The target is a DUF1905 domain-containing protein from bacteria; the sequence shown may be one domain of it. The binder is an antibody Fv, a heavy-chain and a light-chain variable domain.

Target: MEWTWVGEIVEWRGPSPHHFVMTPDFVSLALREISPALTYGWGAIPVEVVLGATTFTTSLFPRGHDYAVPLKLAVRSAEGVSLGDRVHIAIRVRT

Starting design: VH: QVQLQESGPGLVAPSQSLSITCTVSGFSLTKNGVNWVRQPPGKGLEWLGMIWADGSTKYNSALKSRLSISKDNSKSQVFLKMNSLHTDDTARYYCARFGLRGADYWGQGTTVTVSS VL: DIVLTQSPASLSASVGETVTITCRASGNIFSRLAWYQQKQGKSPQLLVYYASNLFDGVPSRFSGSGSGTQYSLKINSLQPDDFGSYYCQHFVNSLTFGGGTKLEIK

Predicted complex (target, then binder):
């Protein structure tokens, strides 16, 4: 269960981290199919993320019909990316 | 215009240390990483290591005990140091920018010969 | 570390032929694969990034494909300028190269 896309880094007020890439429609639909409990707006989907050349782990959280992929400061700093950049991102669901 | 240029010693004796400087222009070392790659005569490309935009490093596991990569962002320079040289370390040494498209720009390389 | 196995190691072909070079990864690299061309005595030049995207100025007769652990570079209608060495590289945590493919004129 893994997906790859190009997404824009966006900012959102809330808990740290404040930077995210949103899942595109085809990923959002697939995630809702495999995680019905998470479509109720509770529980996070644990994932491994590849941003550029850097891997890290986090949890996705629902936002509307989509999911937000949090981007840790350490990873953004390593990759030299910032708000508004379009980045190659991949996720793999961890079970 | 993105450019990278390697500057190294040319000839080095075995057991000594190698130091190579990569001077970059047309981009910021705070926004892009830099790879070091070598190529022995007649052989393929060997990745040595990388320094990321934030200064973190990763090395080829087979060589990491002998390698050190550092940089000076304000001087636009990246440094490769390799200790305990062998004749097998004879190669052309390249630096290459790493960014959103991979290793997109390469220096022309500098040849290092390890010989007594 | 993820190892790349590139094949064939060498290849002879004529101008106008179509060739395919393969690169197999020992683990999933999430399309973090680049292809480089290196002409004799020159630096490597990026051809393809993220498995299938042509770098600026690369002729459309070059194409990359693949996902997961299996990737390929295809060169349609070989031109004299295409002879040289080709390398794949992954960039997941480390940046390992394949062993290379030398493409020679028949």
């Amino acid at each position: 269960m893994e997906w790859t896309w190009v997404g824009e880094i966006v900012e959102w007020r809330g808990p740290s981290p404040h930077h995210f890439v949103m899942t595109p429609d085809f990923v959002s639909l697939a995630l809702r199919e495999i995680s019905p409990a998470l479509t109720y707006g509770w529980g996070a989907i644990p994932v491994e993320v590849v941003l550029g050349a850097t891997t890290f782990t986090t949890s996705l959280f629902p936002r509307g019909h989509d999911y937000a992929v949090p981007l840790k400061l350490a990873v953004r700093s390593a990759e030299g990316v910032s708000l508004g950049d379009r980045v190659h991102i991949a996720i793999r669901v961890r079970t | 215009q993105v450019q990278l240029q390697e500057s190294g010693p040319g000839l080095v004796a075995p057991s000594q240390s190698l130091s190579i400087t990569c001077t970059v222009s047309g981009f910021s070392l705070t926004k892009n990483g830099v790879n070091w790659v070598r190529q022995p005569p007649g052989k393929g490309l060997e990745w040595l290591g990388m320094i990321w935009a934030d200064g973190s490093t990763k090395y080829n596991s087979a060589l990491k005990s002998r390698l050190s990569i550092s940089k000076d962002n304000s001087k636009s320079q990246v440094f490769l140091k390799m200790n305990s040289l062998h004749t097998d370390d004879t190669a052309r040494y390249y630096c290459a920018r790493f960014g959103l498209r991979g290793a997109d720009y390469w220096g022309q390389g500098t040849t290092v010969t390890v010989s007594s | 570390d993820i190892v790349l196995t590139q094949s064939p190691a060498s290849l002879s072909a004529s101008v106008g032929e179509t060739v395919t070079i393969t690169c197999r990864a020992s683990g999933n690299i999430f399309s973090r694969l680049a292809w480089y061309q290196q002409k004799q005595g020159k630096s490597p030049q990026l051809l393809v990034y993220y498995a299938s995207n042509l770098f600026d100025g690369v002729p459309s007769r070059f194409s990359g494909s693949g996902s997961g652990t299996q990737y390929s570079l295809k060169i349609n209608s070989l031109q004299p300028d295409d002879f040289g060495s080709y390398y794949c590289q992954h960039f997941v945590n480390s940046l390992t190269f394949g062993g290379g493919t030398k493409l020679e004129i028949k």

The site combines strand residues such as Glu2, Val50, Thr55, His88 and Ala90 with a loop at Gly52 and Ala53 and a short helix, Ser77 to Glu79. In the starting design, the heavy-chain lies over the helix and loop, while the light-chain covers most of the strands. Numbering runs sequentially along each chain. All structures and outcomes here are computed from models and their interface scores; no experiment stands behind them. The starting design is the first running best.

## Variant 1: heavy-chain 100 and light-chain 30

Problem: Heavy-chain Leu100 sits in CDR-H3 and light-chain Phe30 in CDR-L1. What happens with the substitutions L100A in the heavy-chain and F30L in the light-chain?

Solution: The variant is far less likely to bind, by the model, so the running best stays. Leu100 only grazes target Val81 and Val87, but Phe30 packs against Glu2, Val50 and Ala90. The variant has no reliable modelled placement, so its new contacts cannot be read. Both substitutions remove nonpolar bulk, which may contribute, but neither is tested alone.

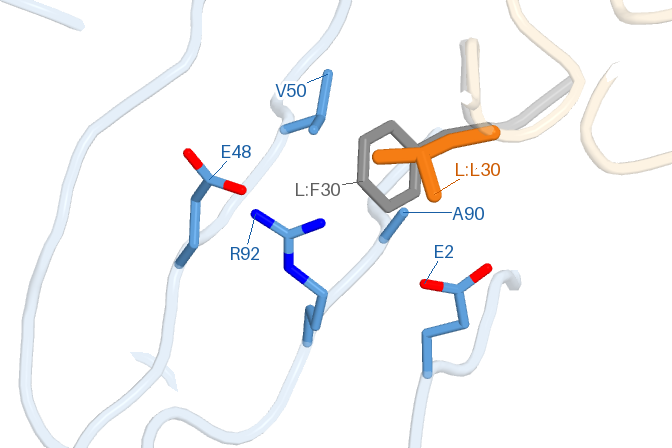
Light-chain F30L laid onto the earlier design's pose, near target Glu2, Glu48, Val50, Ala90 and Arg92; the old side chain is gray, the new one orange and the target's residues blue. The close-ups each come from a single predicted structure, whose polar contacts are dashed; the text counts only contacts that most of the models share.

## Variant 2: heavy-chain 30 and light-chain 53

Problem: Heavy-chain T30L falls in CDR-H1 and light-chain N53D in CDR-L2. How does the pair fare?

Solution: Predicted affinity decreases, and the running best is kept. Before the change, Thr30 lightly touches target Gly80 and Asn53 lightly touches His88. Afterwards the model cannot place the complex with confidence. Such slight contacts do not explain the loss.

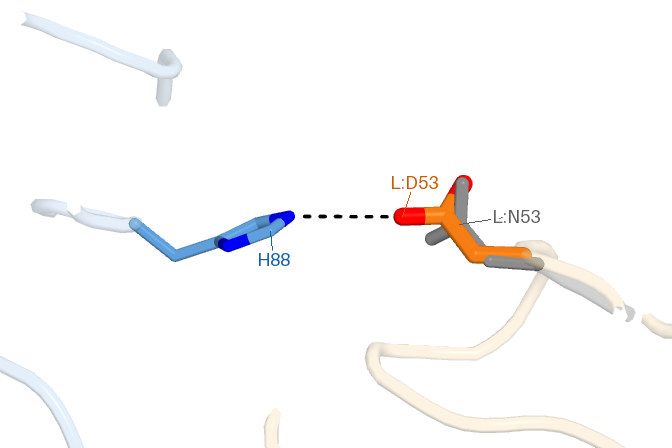
Light-chain N53D beside target His88.

## Variant 3: heavy-chain 31 and 56, light-chain 50

Problem: Three substitutions arrive together: heavy-chain K31L in CDR-H1, heavy-chain S56D in CDR-H2 and light-chain Y50M in CDR-L2. Is the result better or worse?

Solution: Much worse: the variant is far less likely to bind, by the model, and is not carried forward. Lys31 lies near target Glu79, Gly80 and Ser82, Ser56 near Ala78, and Tyr50 packs against His88. The new pose is too uncertain to interpret. Losing a positive charge near Glu79 is one plausible cost, though the three changes cannot be separated.

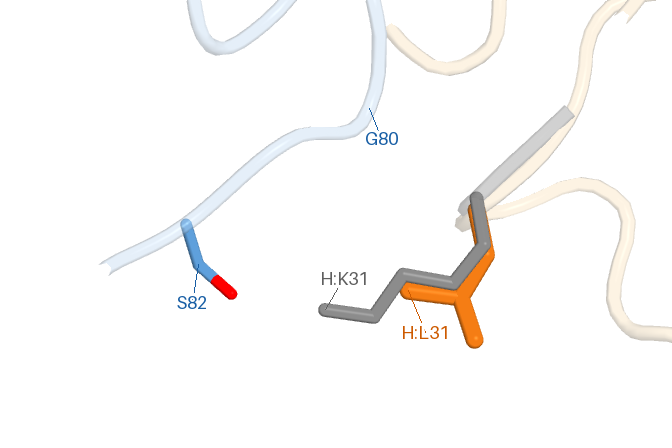
Heavy-chain K31L laid onto the earlier design's pose, near target Gly80 and Ser82.

## Variant 4: heavy-chain 52 and light-chain 30

Problem: Light-chain F30L returns, now with heavy-chain W52K in CDR-H2. Does the new partner matter?

Solution: This variant is far more likely to bind, by the model, and becomes the running best. Trp52 had packed on target Ala78; Lys52 keeps that contact, adds packing on Ala53, and hydrogen-bonds to Thr54 and to the backbone of Ala53. Leu30 still packs on Glu2 and Ala90 but gives up Val50. Lysine's polar end probably suits this loop better than tryptophan, although the gain belongs to the pair.

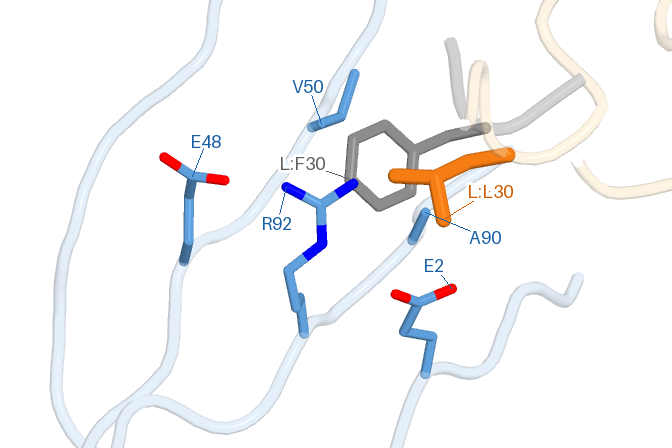
Light-chain F30L near target Glu2, Glu48, Val50, Ala90 and Arg92.

## Variant 5: heavy-chain 54 and light-chain 32

Problem: Heavy-chain D54Y changes CDR-H2, and light-chain R32K changes CDR-L1 while keeping a positive charge. Is that a safe exchange?

Solution: No; predicted affinity decreases greatly, and the running best stands. Asp54 packs on target Ser77 and Ala78, with a backbone-to-backbone hydrogen bond to Ser77. Arg32 hydrogen-bonds to Thr4 and to the backbone of His88, and packs on Val50. With no trustworthy pose for the variant, the cause stays open.

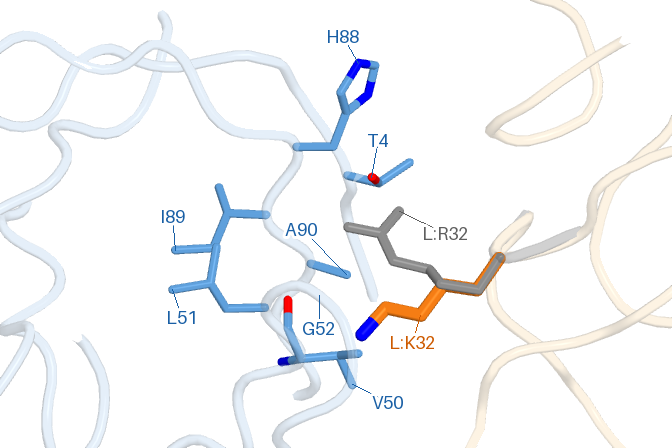
Light-chain R32K laid onto the earlier design's pose, near target Thr4, Val50, Leu51, Gly52, His88, Ile89 and Ala90.

## Variant 6: light-chain 28 and 32

Problem: Both substitutions fall in CDR-L1: N28Y and R32T. The second removes a charge altogether. What follows?

Solution: The variant is more likely to bind, by the model, and replaces the running best. Asn28 gives up a hydrogen bond to target Glu2, and Tyr28 packs on Arg92 instead. Thr32 keeps the packing on Val50 without arginine's hydrogen bonds. Neighboring Leu30 gains Glu48, Val50 and Ile91 while losing Glu2. Trading polar contacts for broader packing may account for the improvement.

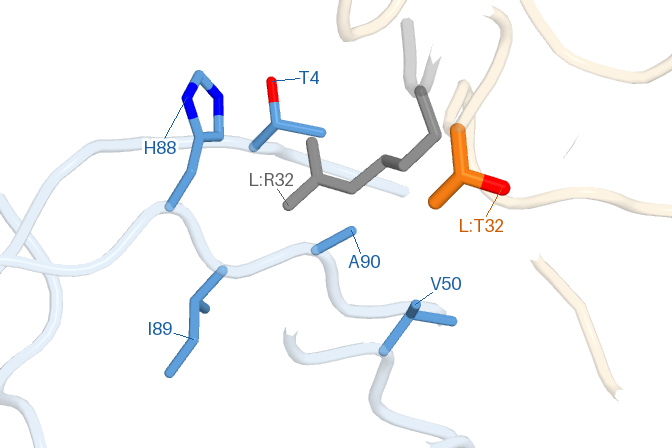
Light-chain R32T near target Thr4, Val50, His88, Ile89 and Ala90.

## Variant 7: heavy-chain 31, 50 and 98

Problem: The heavy-chain takes K31N in CDR-H1, M50L in CDR-H2 and F98E in CDR-H3. Can it absorb all three?

Solution: Apparently not: the variant is far less likely to bind, by the model, and is dropped. Met50 packs on target Ala53, and Phe98 on Gly52 and Ala53, while Lys31 makes light contacts at Glu79, Gly80 and Ser82. The variant's own pose is unreliable. A charged glutamate in place of Phe98's nonpolar ring is a likely burden, but not an isolated one.

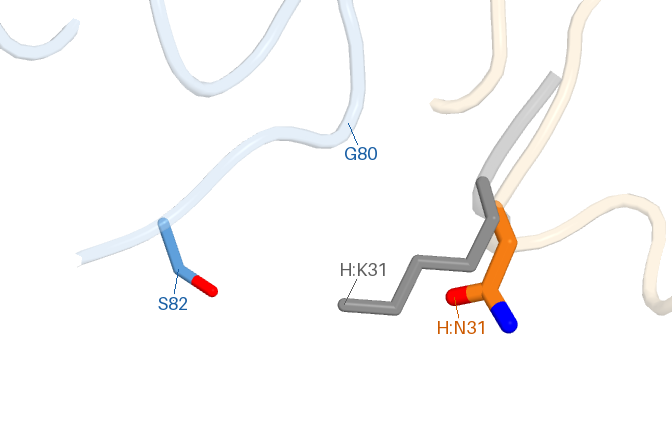
Heavy-chain K31N laid onto the earlier design's pose, near target Gly80 and Ser82.

## Variant 8: heavy-chain 100 and 103, light-chain 91

Problem: Heavy-chain L100I and A103T alter CDR-H3, and light-chain F91L alters CDR-L3. Do these modest exchanges register?

Solution: They do. Predicted affinity increases, and this variant becomes the running best. Ile100 packs on target Val87 just as Leu100 did, Thr103 has no steady target contact, like Ala103, and Leu91 touches the target only lightly, as Phe91 had. Elsewhere, light-chain Tyr49 now packs on His88 and Asn93 on Thr55, while Lys52 loses Ala53 and Leu30 loses Val50. These mixed shifts do not clearly explain the gain.

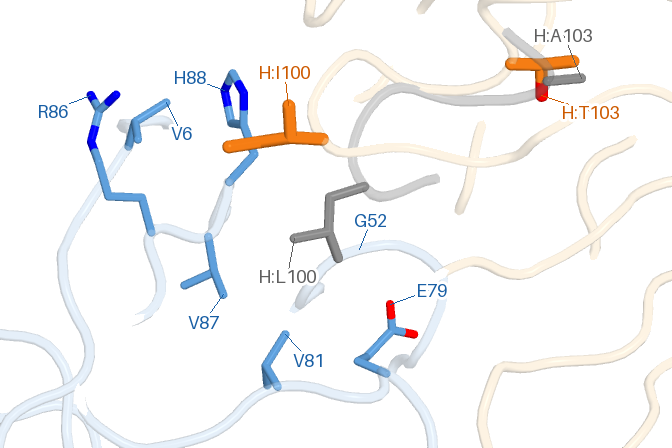
Heavy-chain L100I and A103T near target Val6, Gly52, Glu79, Val81, Arg86, Val87 and His88.

## Variant 9: heavy-chain 31 and light-chain 28

Problem: Heavy-chain K31E reverses a charge in CDR-H1, and light-chain Y28L removes a ring from CDR-L1. What is the effect?

Solution: The variant is less likely to bind, by the model, so the running best remains. Glu31 keeps light contact with target Glu79 and Gly80 but loses Ser82 and Asp85. Leu28 still packs on Arg92. Placing a negative charge near acidic Glu79 is probably unfavorable, though Y28L may share the blame.

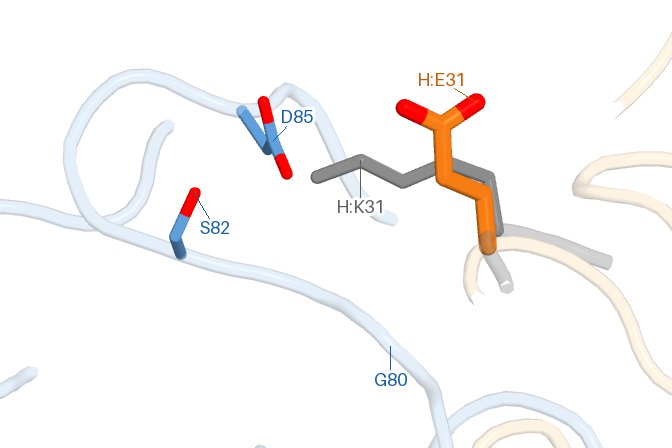
Heavy-chain K31E near target Gly80, Ser82 and Asp85.

## Variant 10: heavy-chain 98 and light-chain 49

Problem: Heavy-chain F98Y adds a hydroxyl in CDR-H3, while light-chain Y49G strips a framework side chain. Which way does the balance tip?

Solution: Downward: predicted affinity decreases, and the substitutions are not kept. Tyr98 retains the packing on target Gly52 and Ala53 and gains a hydrogen bond to the backbone of Gly52. Gly49, with no side chain, loses Tyr49's packing on His88. That loss may outweigh the new bond.

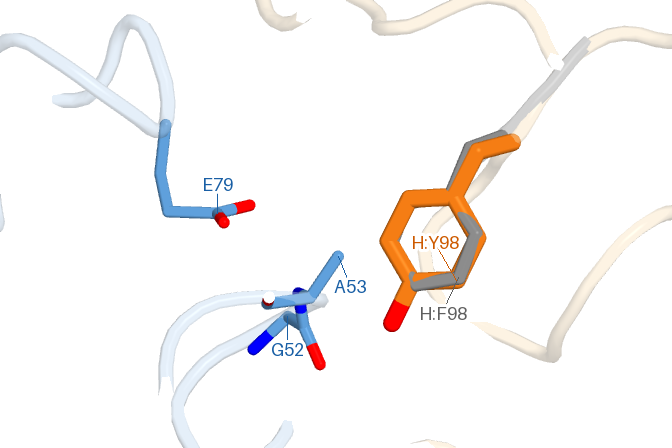
Heavy-chain F98Y near target Gly52, Ala53 and Glu79.

## Variant 11: light-chain 31 and 49

Problem: Light-chain S31Y enlarges a CDR-L1 residue, and Y49L replaces the framework tyrosine. Does more contact help?

Solution: Not here; the variant is less likely to bind, by the model, and the running best holds. Ser31 hydrogen-bonds to target Glu2, whereas Tyr31 bonds to Glu2's backbone and packs on Glu2, Trp3 and Thr4. Leu49 still packs on His88. However, Tyr50 loses Thr4, Asn93 loses its backbone hydrogen bond to Thr55, and heavy-chain Ala53 loses Glu79. The bulkier Tyr31 may disturb its surroundings.

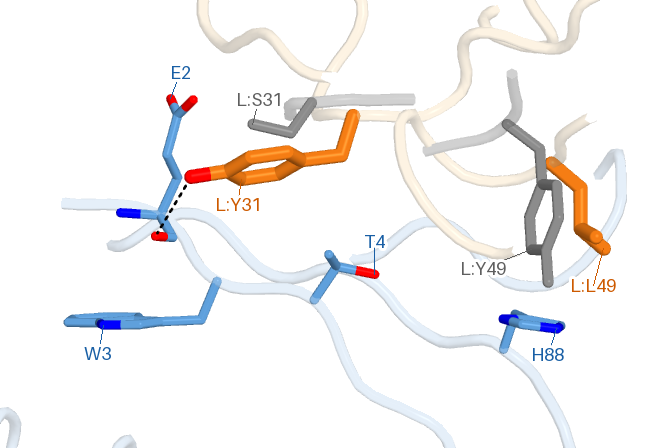
Light-chain S31Y and Y49L near target Glu2, Trp3, Thr4 and His88.

## Variant 12: light-chain 30 and 92

Problem: Light-chain L30H puts a polar ring in CDR-L1, and V92T makes a CDR-L3 residue more polar. Is polarity welcome?

Solution: The variant is far less likely to bind, by the model, and is set aside. Leu30 packs on target Glu48, Val49, Ala90, Ile91 and Arg92. His30 gains hydrogen bonds to Glu48 and Arg92, and one from its backbone to Glu2, but gives up Val49, Ala90 and Ile91. Thr92 makes only light contacts, and Asn93 loses Thr55. A polar side chain probably fits this largely nonpolar patch poorly.

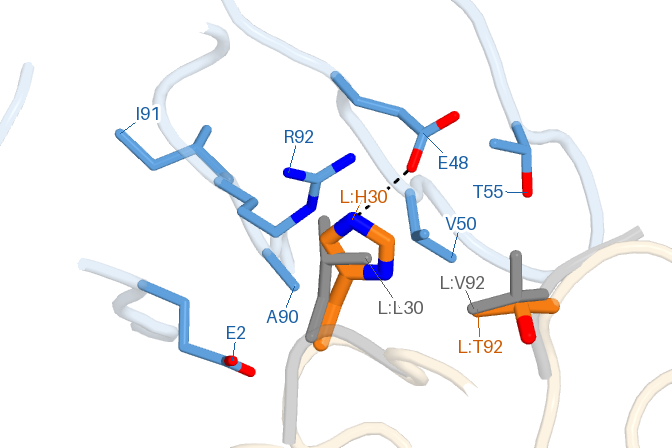
Light-chain L30H and V92T near target Glu2, Glu48, Val50, Thr55, Ala90, Ile91 and Arg92.

## Variant 13: light-chain 30, 91 and 93

Problem: Light-chain L30F and L91F restore two starting residues, in CDR-L1 and CDR-L3, and N93D adds a charge in CDR-L3. Does the combination work?

Solution: Predicted affinity decreases greatly, so the running best is unchanged. Phe30 packs on target Val50 but loses Val49 and Ile91, and Phe91 makes only light contacts. Asp93 loses Asn93's packing on Thr55 and its backbone hydrogen bond there. The added charge may disfavor this spot, but the effects remain combined.

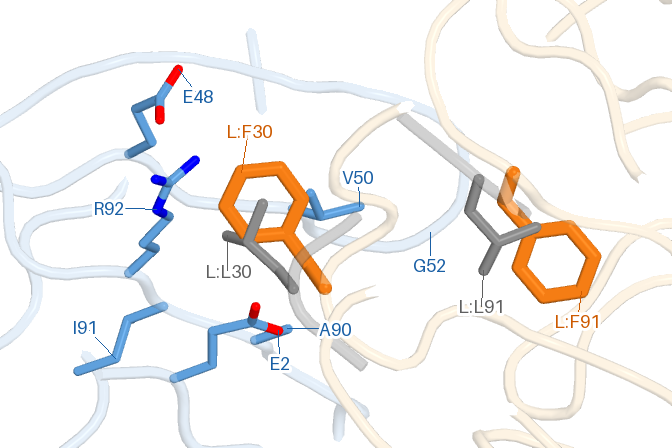
Light-chain L30F and L91F near target Glu2, Glu48, Val50, Gly52, Ala90, Ile91 and Arg92.

## Variant 14: light-chain 50 and 93

Problem: Light-chain Y50E swaps a CDR-L2 ring for a charge, and N93Q lengthens a CDR-L3 side chain. What changes?

Solution: The variant is far less likely to bind, by the model, and goes no further. Tyr50 packs on target Thr4 and His88; Glu50 keeps only His88. Gln93 retains both the packing and the backbone hydrogen bond at Thr55. Loss of the aromatic ring at 50 is therefore a reasonable suspect, though not a proven one.

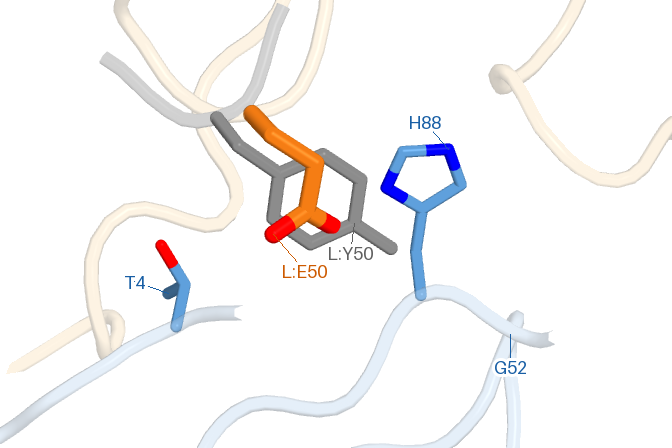
Light-chain Y50E near target Thr4, Gly52 and His88.

## Variant 15: heavy-chain 54 and 98

Problem: Heavy-chain F98Y appears again in CDR-H3, this time with D54A in CDR-H2. Does the outcome differ from its earlier pairing?

Solution: It is again unfavorable, and more so: the variant is far less likely to bind, by the model, and the running best stays. Tyr98 again adds a hydrogen bond to the backbone of target Gly52. Ala54 only brushes Ser77 and Ala78, where Asp54 packed, and heavy-chain Ala53 loses Glu79. The smaller, uncharged side chain at 54 may be the costlier change.

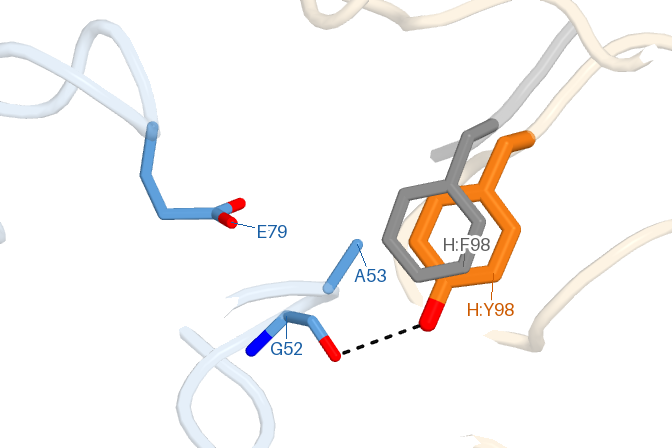
Heavy-chain F98Y near target Gly52, Ala53 and Glu79.

## What this target wants from a binder

The overall best is the design from variant 8, predicted to be far more likely to bind than the starting design.

Final design: VH: QVQLQESGPGLVAPSQSLSITCTVSGFSLTKNGVNWVRQPPGKGLEWLGMIKADGSTKYNSALKSRLSISKDNSKSQVFLKMNSLHTDDTARYYCARFGIRGTDYWGQGTTVTVSS VL: DIVLTQSPASLSASVGETVTITCRASGYILSTLAWYQQKQGKSPQLLVYYASNLFDGVPSRFSGSGSGTQYSLKINSLQPDDFGSYYCQHLVNSLTFGGGTKLEIK

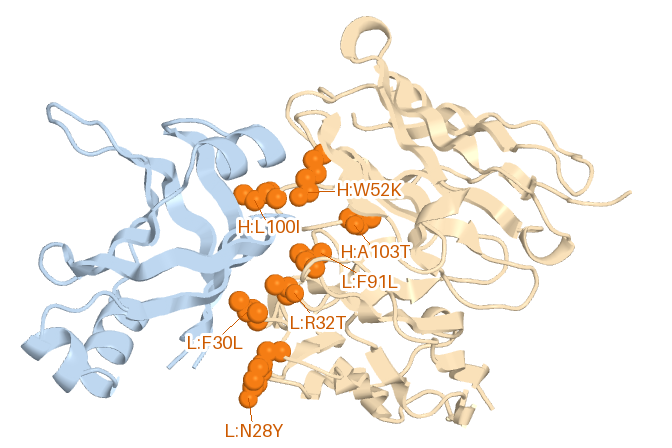
The whole final complex, with the target pale blue, the binder pale orange, and side chains that differ from the start shown as orange spheres.

On the heavy-chain, the predictions favor lysine at 52, where it can hydrogen-bond to target Thr54, and aspartate at 54 against Ser77 and Ala78. Lys31 is best left positive near Glu79 and Asp85: leucine, asparagine and glutamate all appear in losing variants. Phe98 suits the Gly52 and Ala53 loop. Tyrosine there adds a hydrogen bond but loses in both pairings, never alone. A nonpolar residue at 100 suits Val87, with isoleucine in the best design.

On the light-chain, leucine at 30 suits the patch around Val49, Ala90 and Ile91, although it also appears in one losing pair. Tyr28 packs on Arg92, and threonine at 32 is enough beside Val50. The predictions favor tyrosines at 49 and 50 near His88, and a small Ser31 bonding to Glu2. Asn93 serves Thr55; aspartate there loses those contacts.

What to avoid, then, is removing the positive charge at heavy-chain 31, trading packed rings for charges, or counting a new hydrogen bond as a gain when packing disappears elsewhere. Most substitutions were tested together, so these are preferences of the model, not separate proofs.